The target is D-glycero-alpha-D-manno-heptose-1,7-bisphosphate 7-phosphatase from Microbacteriaceae.

Target sequence: MTCSEGPQVPWCLFLDRDGVINRRIVGDYVRSWEDFEFVEGAVEAIAKLSVIAPKIVVITNQQGVGKELMTAEDLDIIHGLMTSAIAEAGGRVDAILSCTHLAASKCDCRKPSPGLAIQWLSQNLEVDPSMSVMAGDSDSDIVMARNLASAVGGCEAVAIGKDIGVDADFSYDSLEMMASDLAWASGRV

Starting design, a 64-residue minibinder: MIKRLKKNPFEILEQEKSDDFSKAIIRLKLKGEDEVIEIRGSDLTPKEQTELALEIYKYYKKNQ

Folding the sequences together gives this model.
Amino acid sequence: MTCSEGPQVPWCLFLDRDGVINRRIVGDYVRSWEDFEFVEGAVEAIAKLSVIAPKIVVITNQQGVGKELMTAEDLDIIHGLMTSAIAEAGGRVDAILSCTHLAASKCDCRKPSPGLAIQWLSQNLEVDPSMSVMAGDSDSDIVMARNLASAVGGCEAVAIGKDIGVDADFSYDSLEMMASDLAWASGRV
Amino acid sequence: MIKRLKKNPFEILEQEKSDDFSKAIIRLKLKGEDEVIEIRGSDLTPKEQTELALEIYKYYKKNQ
């Protein structure tokens, strides 16, 4: 029996945005709310995940800002509308962490660096960092999970979709499929 | 300043925490010194923000 048998230390589910929550645009970026389209079932999935995960934090690489194809304010508007739609459906996103730098800048916040996750965890000390979970649709998300695990003692890697060429701990076709299965959450619920 | 934290024991006196680390403020003192040092995330590069975040994590892990 892994349900709450006493006080449970909070943990964080880190989620990728593009390809997980919203549909990717081939060869381009989501630059405005008009470009933003939820993946089928993603909003409902986040509502289910909100019951399972004590913290849900989005980590997203948004190079379009660094390329000056959109502004930081444009990104804030997109994220505000995204979180409102999720909230209207009964879900929750506790924080959204964005790297807006060009990939060529080699910043410490672009995935697969775990920098944004480490920063957030250092400010949310009630969360057990070694119980982290990272779900994403690209190799950089899985590698980020491995880098975070090395830094803080653990992180489960969950692959979403079919485009991942590195080993993950769990794999699902969609966030909706992940939210319908509890195997990845074993020991956390 | 982060180099001094990596090499010298310190005590965190207080923090103004934030989900956006660039808005965080950490107040600390080095062992054996009375000066309070204030570090603002907004004054740090992303690399320095991560480095400071790791030192904060190590500080609290050590004190468990």
């Amino acid at each position: 029996m892994t349900c709450s048998e006493g006080p449970q230390v909070p943990w964080c589910l880190f989620l990728d945005r593009d390809g997980v929550i919203n549909r990717r645009i081939v060869g381009d970026y989501v630059r405005s709310w008009e470009d933003f389209e939820f993946v089928e079932g993603a909003v409902e999935a986040i509502a289910k995940l909100s019951v399972i995960a004590p913290k849900i934090v989005v980590i997203t690489n948004q190079q379009g800002v660094g390329k000056e194809l959109m502004t930081a304010e444009d990104l804030d508007i997109i994220h505000g509308l995204m979180t409102s739609a999720i909230a209207e459906a009964g879900g929750r996103v506790d924080a959204i962490l964005s790297c807006t730098h060009l990939a060529a800048s080699k910043c410490d916040c672009r995935k697969p660096s775990p920098g944004l996750a480490i920063q957030w965890l250092s400010q949310n000390l009630e969360v057990d960092p070694s119980m982290s979970v990272m779900a994403g649709d690209s190799d950089s998300d899985i590698v980020m999970a491995r880098n975070l695990a090395s830094a803080v003692g653990g992180c489960e890697a969950v692959a979403i979709g079919k485009d991942i060429g590195v080993d993950a701990d769990f794999s699902y076709d969609s966030l909706e499929m992940m939210a319908s299965d509890l195997a990845w959450a074993s020991g956390r619920v | 300043m982060i180099k001094r934290l990596k090499k010298n024991p310190f005590e965190i006196l207080e923090q103004e925490k934030s989900d956006d680390f660039s808005k965080a403020i950490i107040r600390l003192k080095l062992k054996g010194e009375d000066e309070v040092i204030e570090i603002r995330g907004s004054d740090l590069t992303p690399k320095e923000q991560t480095e400071l975040a790791l030192e904060i994590y190590k500080y609290y892990k050590k004190n468990q």

Every structure and every statement about binding below was computed, not observed in an experiment.

## Mutant 1: Y57H and Y60W

Both mutations sat on the binder's helix 2. In the starting design, Y57 lay against the target's P129 and V152 and hydrogen-bonded to the backbone of V152, while Y60 touched the target's L125. The double mutant ranked worse than the starting design, which therefore remained the best design so far. H57 still rested on P129 and V152 but had lost its hydrogen bond. W60 reached further than the old tyrosine, touching L125, D128 and P129 and bonding to the backbone of L125. In the loop, D19 also lost its contacts with the target's W120. Histidine's smaller, more polar ring may suit the nonpolar P129 and V152 less well, though the two mutations cannot be separated here.

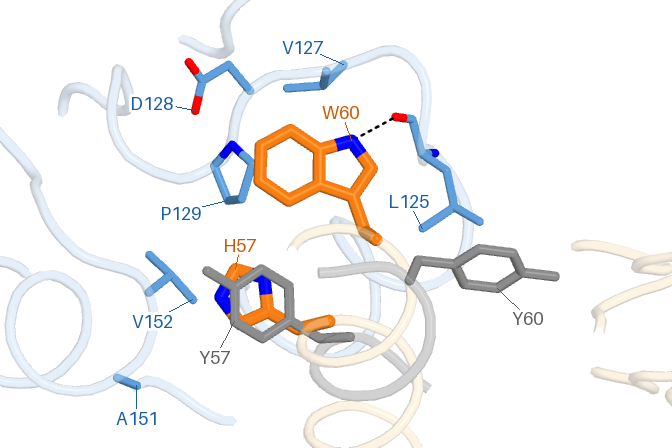
Binder mutations Y57H and Y60W beside target residues L125, V127, D128, P129, A151 and V152; old side chains are gray, new ones orange and the target's residues blue. In every panel, a dashed line is a polar contact in that particular model; the text follows the consensus of the predictions, so the two can differ.

## Mutant 2: D19P and Y57W

D19, in a binder loop, touched the target's A95 and W120 and hydrogen-bonded to W120 and N124. Y57, on helix 2, had the contacts described above. With both residues changed, the mutant scored far below the best design so far and was not kept. The model could not place this binder reliably on the target, so there are no new contacts to interpret. Proline's side chain cannot form the hydrogen bonds that aspartate made, which is a likely part of the problem. Whether the larger tryptophan also contributed is unclear.

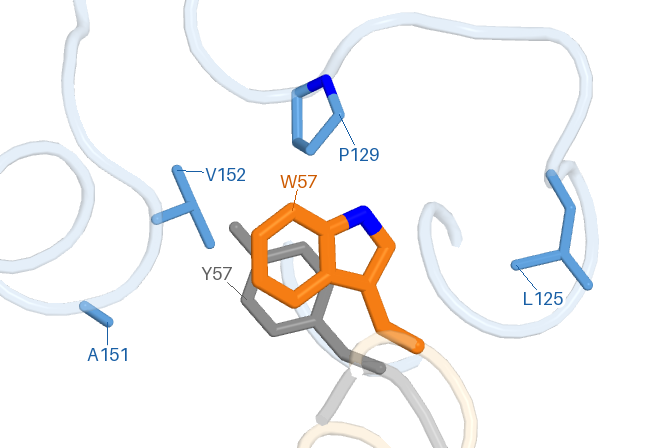
Binder mutation Y57W, shown with target residues L125, P129, A151 and V152.

## Mutant 3: T50L and I56L

These two helix 2 residues faced different neighbors. T50 lay against the target's G115 and I118 and hydrogen-bonded to Q119; I56 touched S122. Predicted affinity was far lower with both leucines in place, and the starting design stayed the best so far. The binder shifted on the target's surface. L50 now met L121, S122 and P129, while L56 had no lasting contact. Leucine is nonpolar and cannot replace threonine's hydrogen bond to Q119, which probably mattered, but the shift in pose and the second mutation blur the cause.

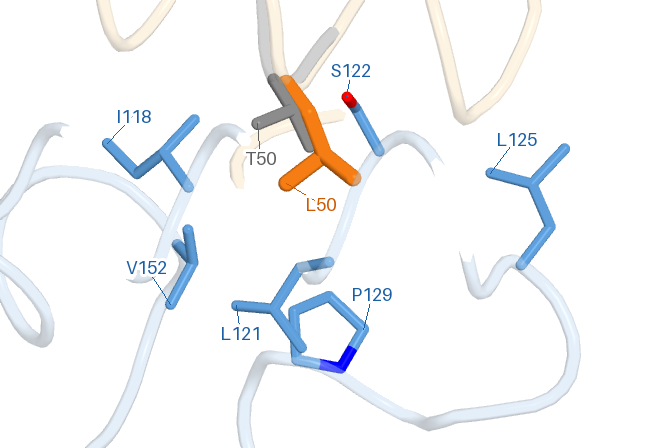
Binder mutation T50L, with the old binder laid onto the new pose, near target residues I118, L121, S122, L125, P129 and V152.

## Mutant 4: P46F and L54M

P46, early in helix 2, touched only the target's H101. L54, further along the same helix, leaned on I118. This mutant ranked better than the starting design and became the best design so far, so F46 and M54 were carried forward. F46 now covered D108, C109, G115, L116 and Q119, and its backbone hydrogen-bonded to Q119. M54 kept I118 and added A151. The binder's Q49 also gained a hydrogen bond to Q119. Phenylalanine's large aromatic face offers more surface than proline and probably helped, although M54 arrived with it and may share in the gain.

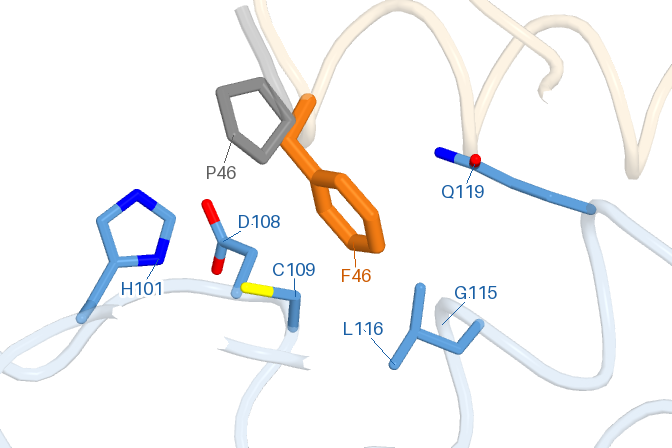
Binder mutation P46F beside target residues H101, D108, C109, G115, L116 and Q119.

## Mutant 5: D19E and F21Y

Both positions were in the binder's loop. D19 touched the target's W120 and hydrogen-bonded to W120 and N124, and F21 lay against Q119 and Q123. Changing them together made predicted affinity fall sharply, and the previous best was retained. E19 made only faint contact with D94, A95, L97 and Q123, and its hydrogen bonds were gone. Y21 kept the same two neighbors as F21. On helix 2, F46 lost its backbone hydrogen bond to Q119. Glutamate has the same charge as aspartate but a longer side chain, so size as well as charge seems to count at position 19. The contacts do not reveal what F21Y added.

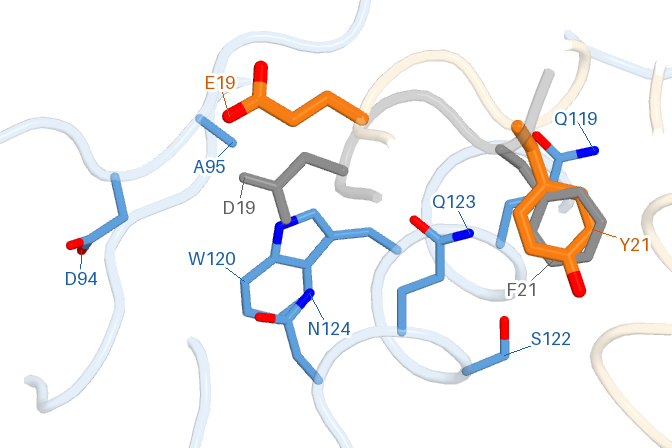
Binder mutations D19E and F21Y near target residues D94, A95, Q119, W120, S122, Q123 and N124.

## Mutant 6: F21M and F46M

Here two phenylalanines became methionines. F21, in the loop, touched the target's Q119 and Q123. F46, on helix 2, covered D108, C109, G115, L116 and Q119, with a backbone hydrogen bond to Q119. The mutant scored far below the best design so far, which was left unchanged. No dependable placement on the target emerged. Methionine is nonpolar but lacks an aromatic ring, so the loss of one or both rings is a reasonable suspect; the pair does not show which.

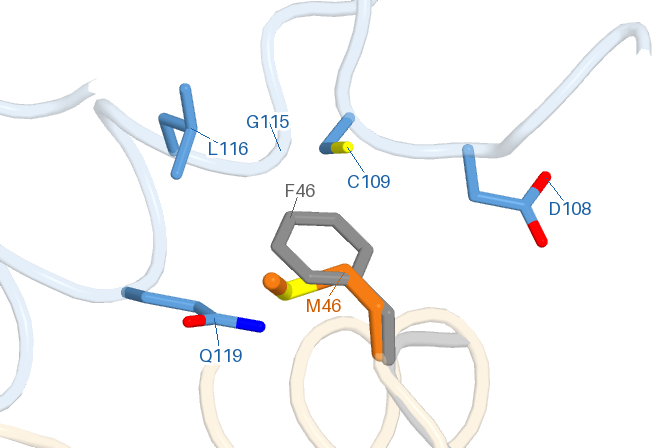
Binder mutation F46M, laid onto the earlier design's pose, near target residues D108, C109, G115, L116 and Q119.

## Mutant 7: Q49R and Y57F

Q49 and Y57 both sat on helix 2. Q49 hydrogen-bonded to the target's Q119; Y57 touched P129 and V152 and bonded to the backbone of V152. With these mutations, predicted affinity rose, and the mutant became the best design so far, carrying R49 and F57 forward. R49 lay against Q119 without the former hydrogen bond. F57 met I118, L121, S122, L125, P129 and V152, a much wider set of neighbors. Phenylalanine lacks tyrosine's polar hydroxyl, which may suit this largely nonpolar patch better. How much R49 contributed cannot be told from the pair.

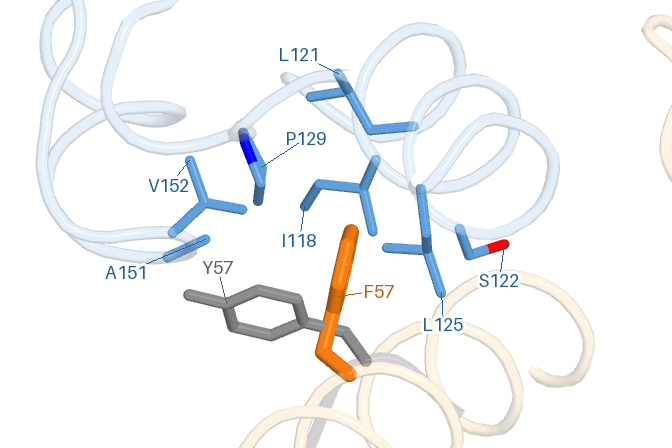
Binder mutation Y57F among target residues I118, L121, S122, L125, P129, A151 and V152.

## Mutant 8: K17S and R49A

K17, in the loop, lay along the target's Q123, and R49, on helix 2, lay along Q119. Replacing both gave a mutant that ranked far worse, so K17 and R49 stayed. The modelled complex was too uncertain to assign new contacts. Serine and alanine are both shorter and uncharged, and the loss of reach or positive charge may explain the drop, at either position or both.

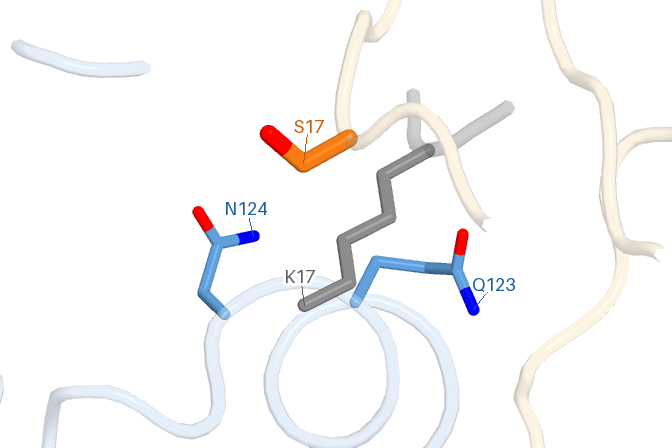
Binder mutation K17S, laid onto the earlier design's pose, near target residues Q123 and N124.

## Mutant 9: R49S and A53T

Both residues were on helix 2: R49 beside the target's Q119, and A53 against I118. Predicted affinity was far lower for the double mutant, and the best design so far did not change. Again, the binder had no trustworthy position on the target. Serine is much shorter than arginine and carries no charge, while threonine is bulkier and more polar than alanine. Either difference could have hurt.

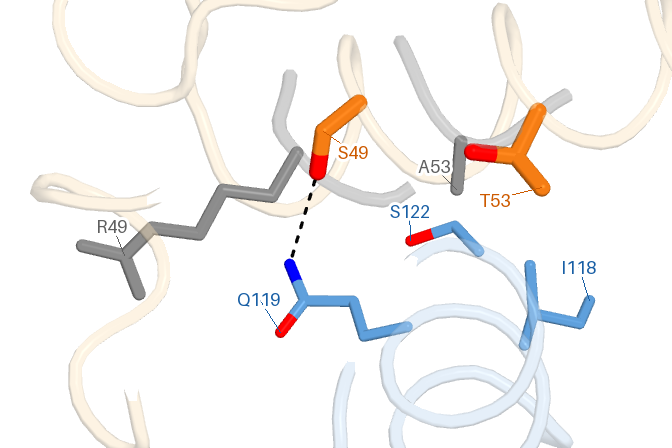
Binder mutations R49S and A53T near target residues I118, Q119 and S122.

## Mutant 10: F46I and T50F

F46 had its broad contact with the target's D108, C109, G115, L116 and Q119, plus the backbone hydrogen bond. One helical turn on, T50 touched I118 and hydrogen-bonded to Q119. Together, the mutations scored far below the best design so far and were dropped. The prediction gave no settled interface. Isoleucine has no aromatic ring, and phenylalanine cannot supply threonine's side-chain hydrogen bond, so both changes are plausible contributors.

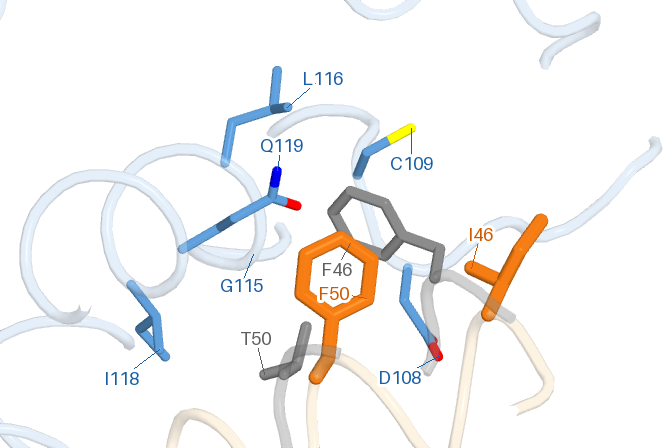
Binder mutations F46I and T50F near target residues D108, C109, G115, L116, I118 and Q119.

## Mutant 11: D19K and F57W

In the loop, D19 touched the target's A95 and W120 and hydrogen-bonded to W120 and N124. On helix 2, F57 touched I118, L121, S122, L125, P129 and V152. This mutant ranked far worse, leaving the best design so far in place. Its predicted pose was not reliable enough to read. Lysine reverses aspartate's charge, and tryptophan is larger than phenylalanine; either may have upset the fit.

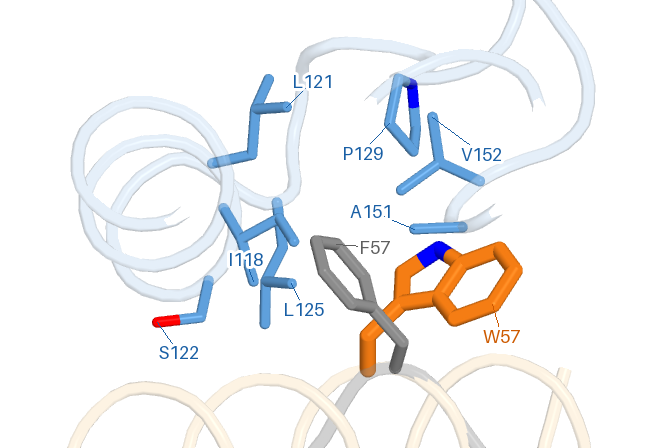
Binder mutation F57W near target residues I118, L121, S122, L125, P129, A151 and V152.

## Mutant 12: K17E and M54I

K17 lay against the target's Q123 from the loop, and M54 touched I118 and A151 from helix 2. Predicted affinity fell a long way, and neither mutation was kept. E17 brushed Q123 and L125 only lightly, while I54 held I118 but lost A151. Elsewhere, D19 lost its hydrogen bond to N124 and I56 its contact with S122, even though R49 gained a hydrogen bond to Q119. Glutamate swaps a positive charge for a negative one, a probable but unisolated cause.

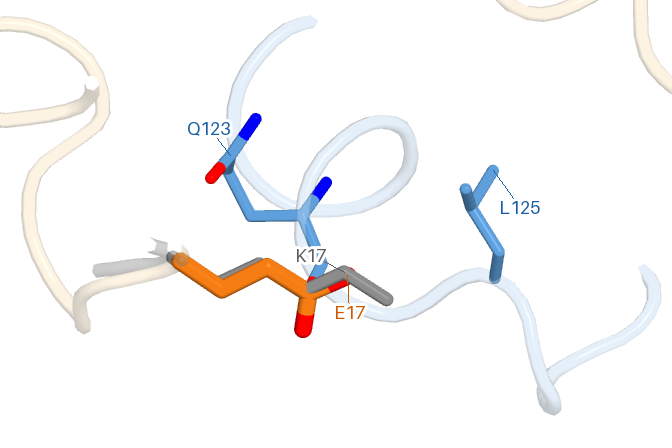
Binder mutation K17E near target residues Q123 and L125.

## Mutant 13: I26Y and A53F

I26, on strand 2, had no lasting contact with the target. A53, on helix 2, lay against I118. The mutant scored far below the best design so far, which stood. No reliable complex was predicted. Phenylalanine is far larger than alanine and may not fit beside I118; the contacts offer no explanation for any effect of I26Y.

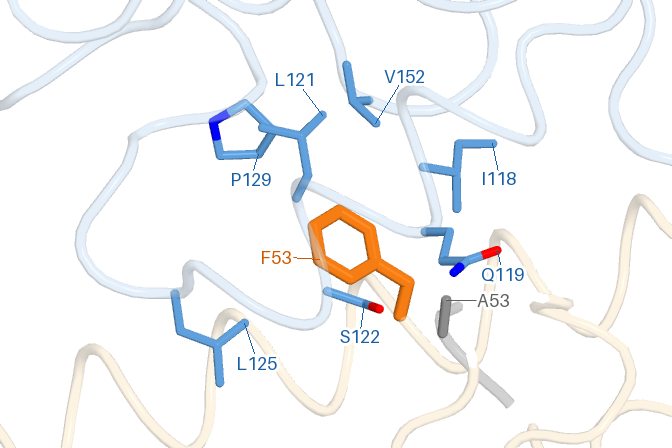
Binder mutation A53F near target residues I118, Q119, L121, S122, L125, P129 and V152.

## Mutant 14: S18L and R49N

The backbone of S18, in the loop, hydrogen-bonded to the target's Q123, while R49 on helix 2 lay against Q119. Making both mutations left the design ranking far worse, and it was set aside. The model again failed to settle on a binding position. Asparagine is shorter than arginine and uncharged, which could weaken the contact with Q119. Since S18 bonded through its backbone, the contacts alone do not explain a penalty from leucine.

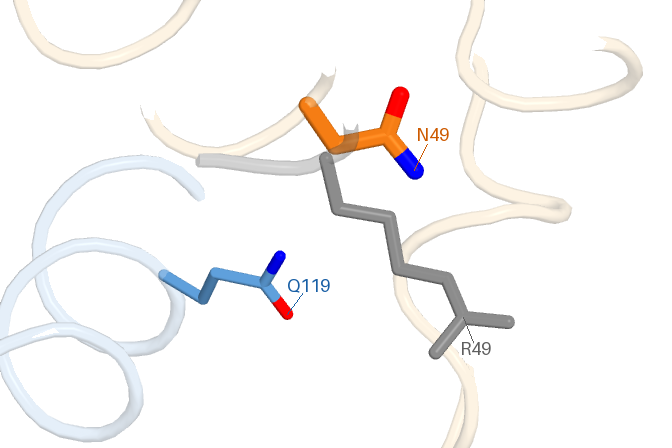
Binder mutation R49N beside target residue Q119.

## Mutant 15: F46R and A53Q

On helix 2, F46 covered the target's D108, C109, G115, L116 and Q119, and A53 touched I118. With arginine and glutamine there instead, predicted affinity was far lower, and the best design so far was kept. The placement was too uncertain for contacts to be assigned. Arginine replaces an aromatic ring with a charged chain, and glutamine is larger and more polar than alanine, so either could be at fault.

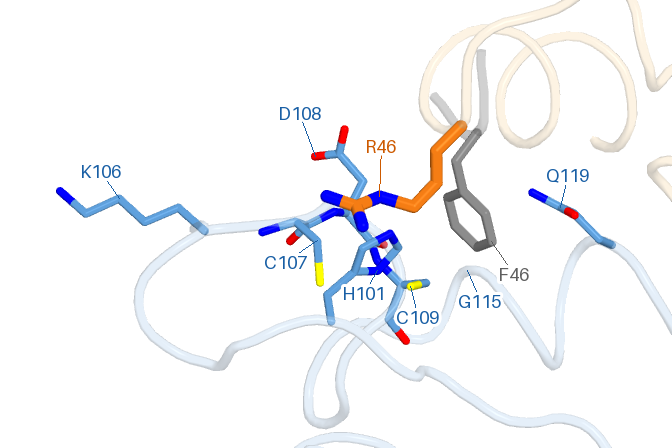
Binder mutation F46R, laid onto the earlier design's pose, near target residues H101, K106, C107, D108, C109, G115 and Q119.

## The overall best design

The best design overall was mutant 7, which combines P46F, L54M, Q49R and Y57F. It ranked far better than the starting design.

Final design: MIKRLKKNPFEILEQEKSDDFSKAIIRLKLKGEDEVIEIRGSDLTFKERTELAMEIFKYYKKNQ

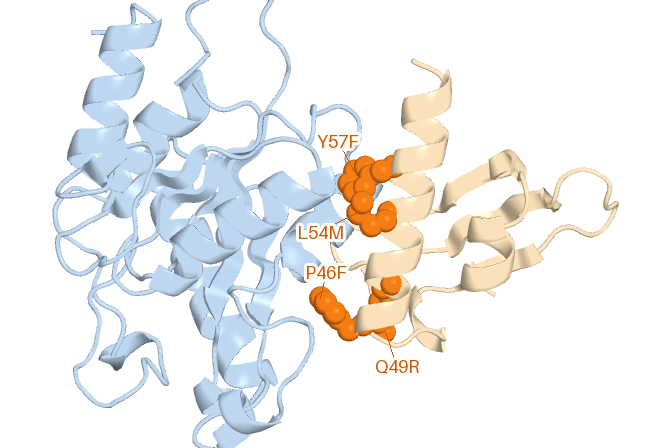
The whole final complex, with the target pale blue, the binder pale orange and the side chains that differ from the start as orange spheres.

## What this target wants from a binder

The predictions favor a helix that presents aromatic side chains at two places. At position 46, phenylalanine covers the target's D108 to Q119 region; proline ranked lower, and methionine, isoleucine and arginine all appeared in much weaker mutants. At position 57, phenylalanine suits the patch around I118, L125, P129 and V152, while histidine and tryptophan appeared only in losing pairs.

Between them, the predictions favor a small alanine at 53, since threonine, glutamine and phenylalanine all came with large losses. They also favor threonine at 50, where it can hydrogen-bond to Q119, and a long side chain at 49: arginine was kept, whereas alanine, serine and asparagine fared badly.

In the loop, aspartate at 19 is favored for its hydrogen bonds to W120 and N124; proline, glutamate and lysine all coincided with steep drops. Lysine at 17 and phenylalanine at 21 also look worth keeping. The predictions advise against shortening or reversing the charge at 17, adding bulk at 53, or giving up the aromatic ring at 46. Because every mutant changed two residues, these are well-supported suspicions about single positions, not isolated effects.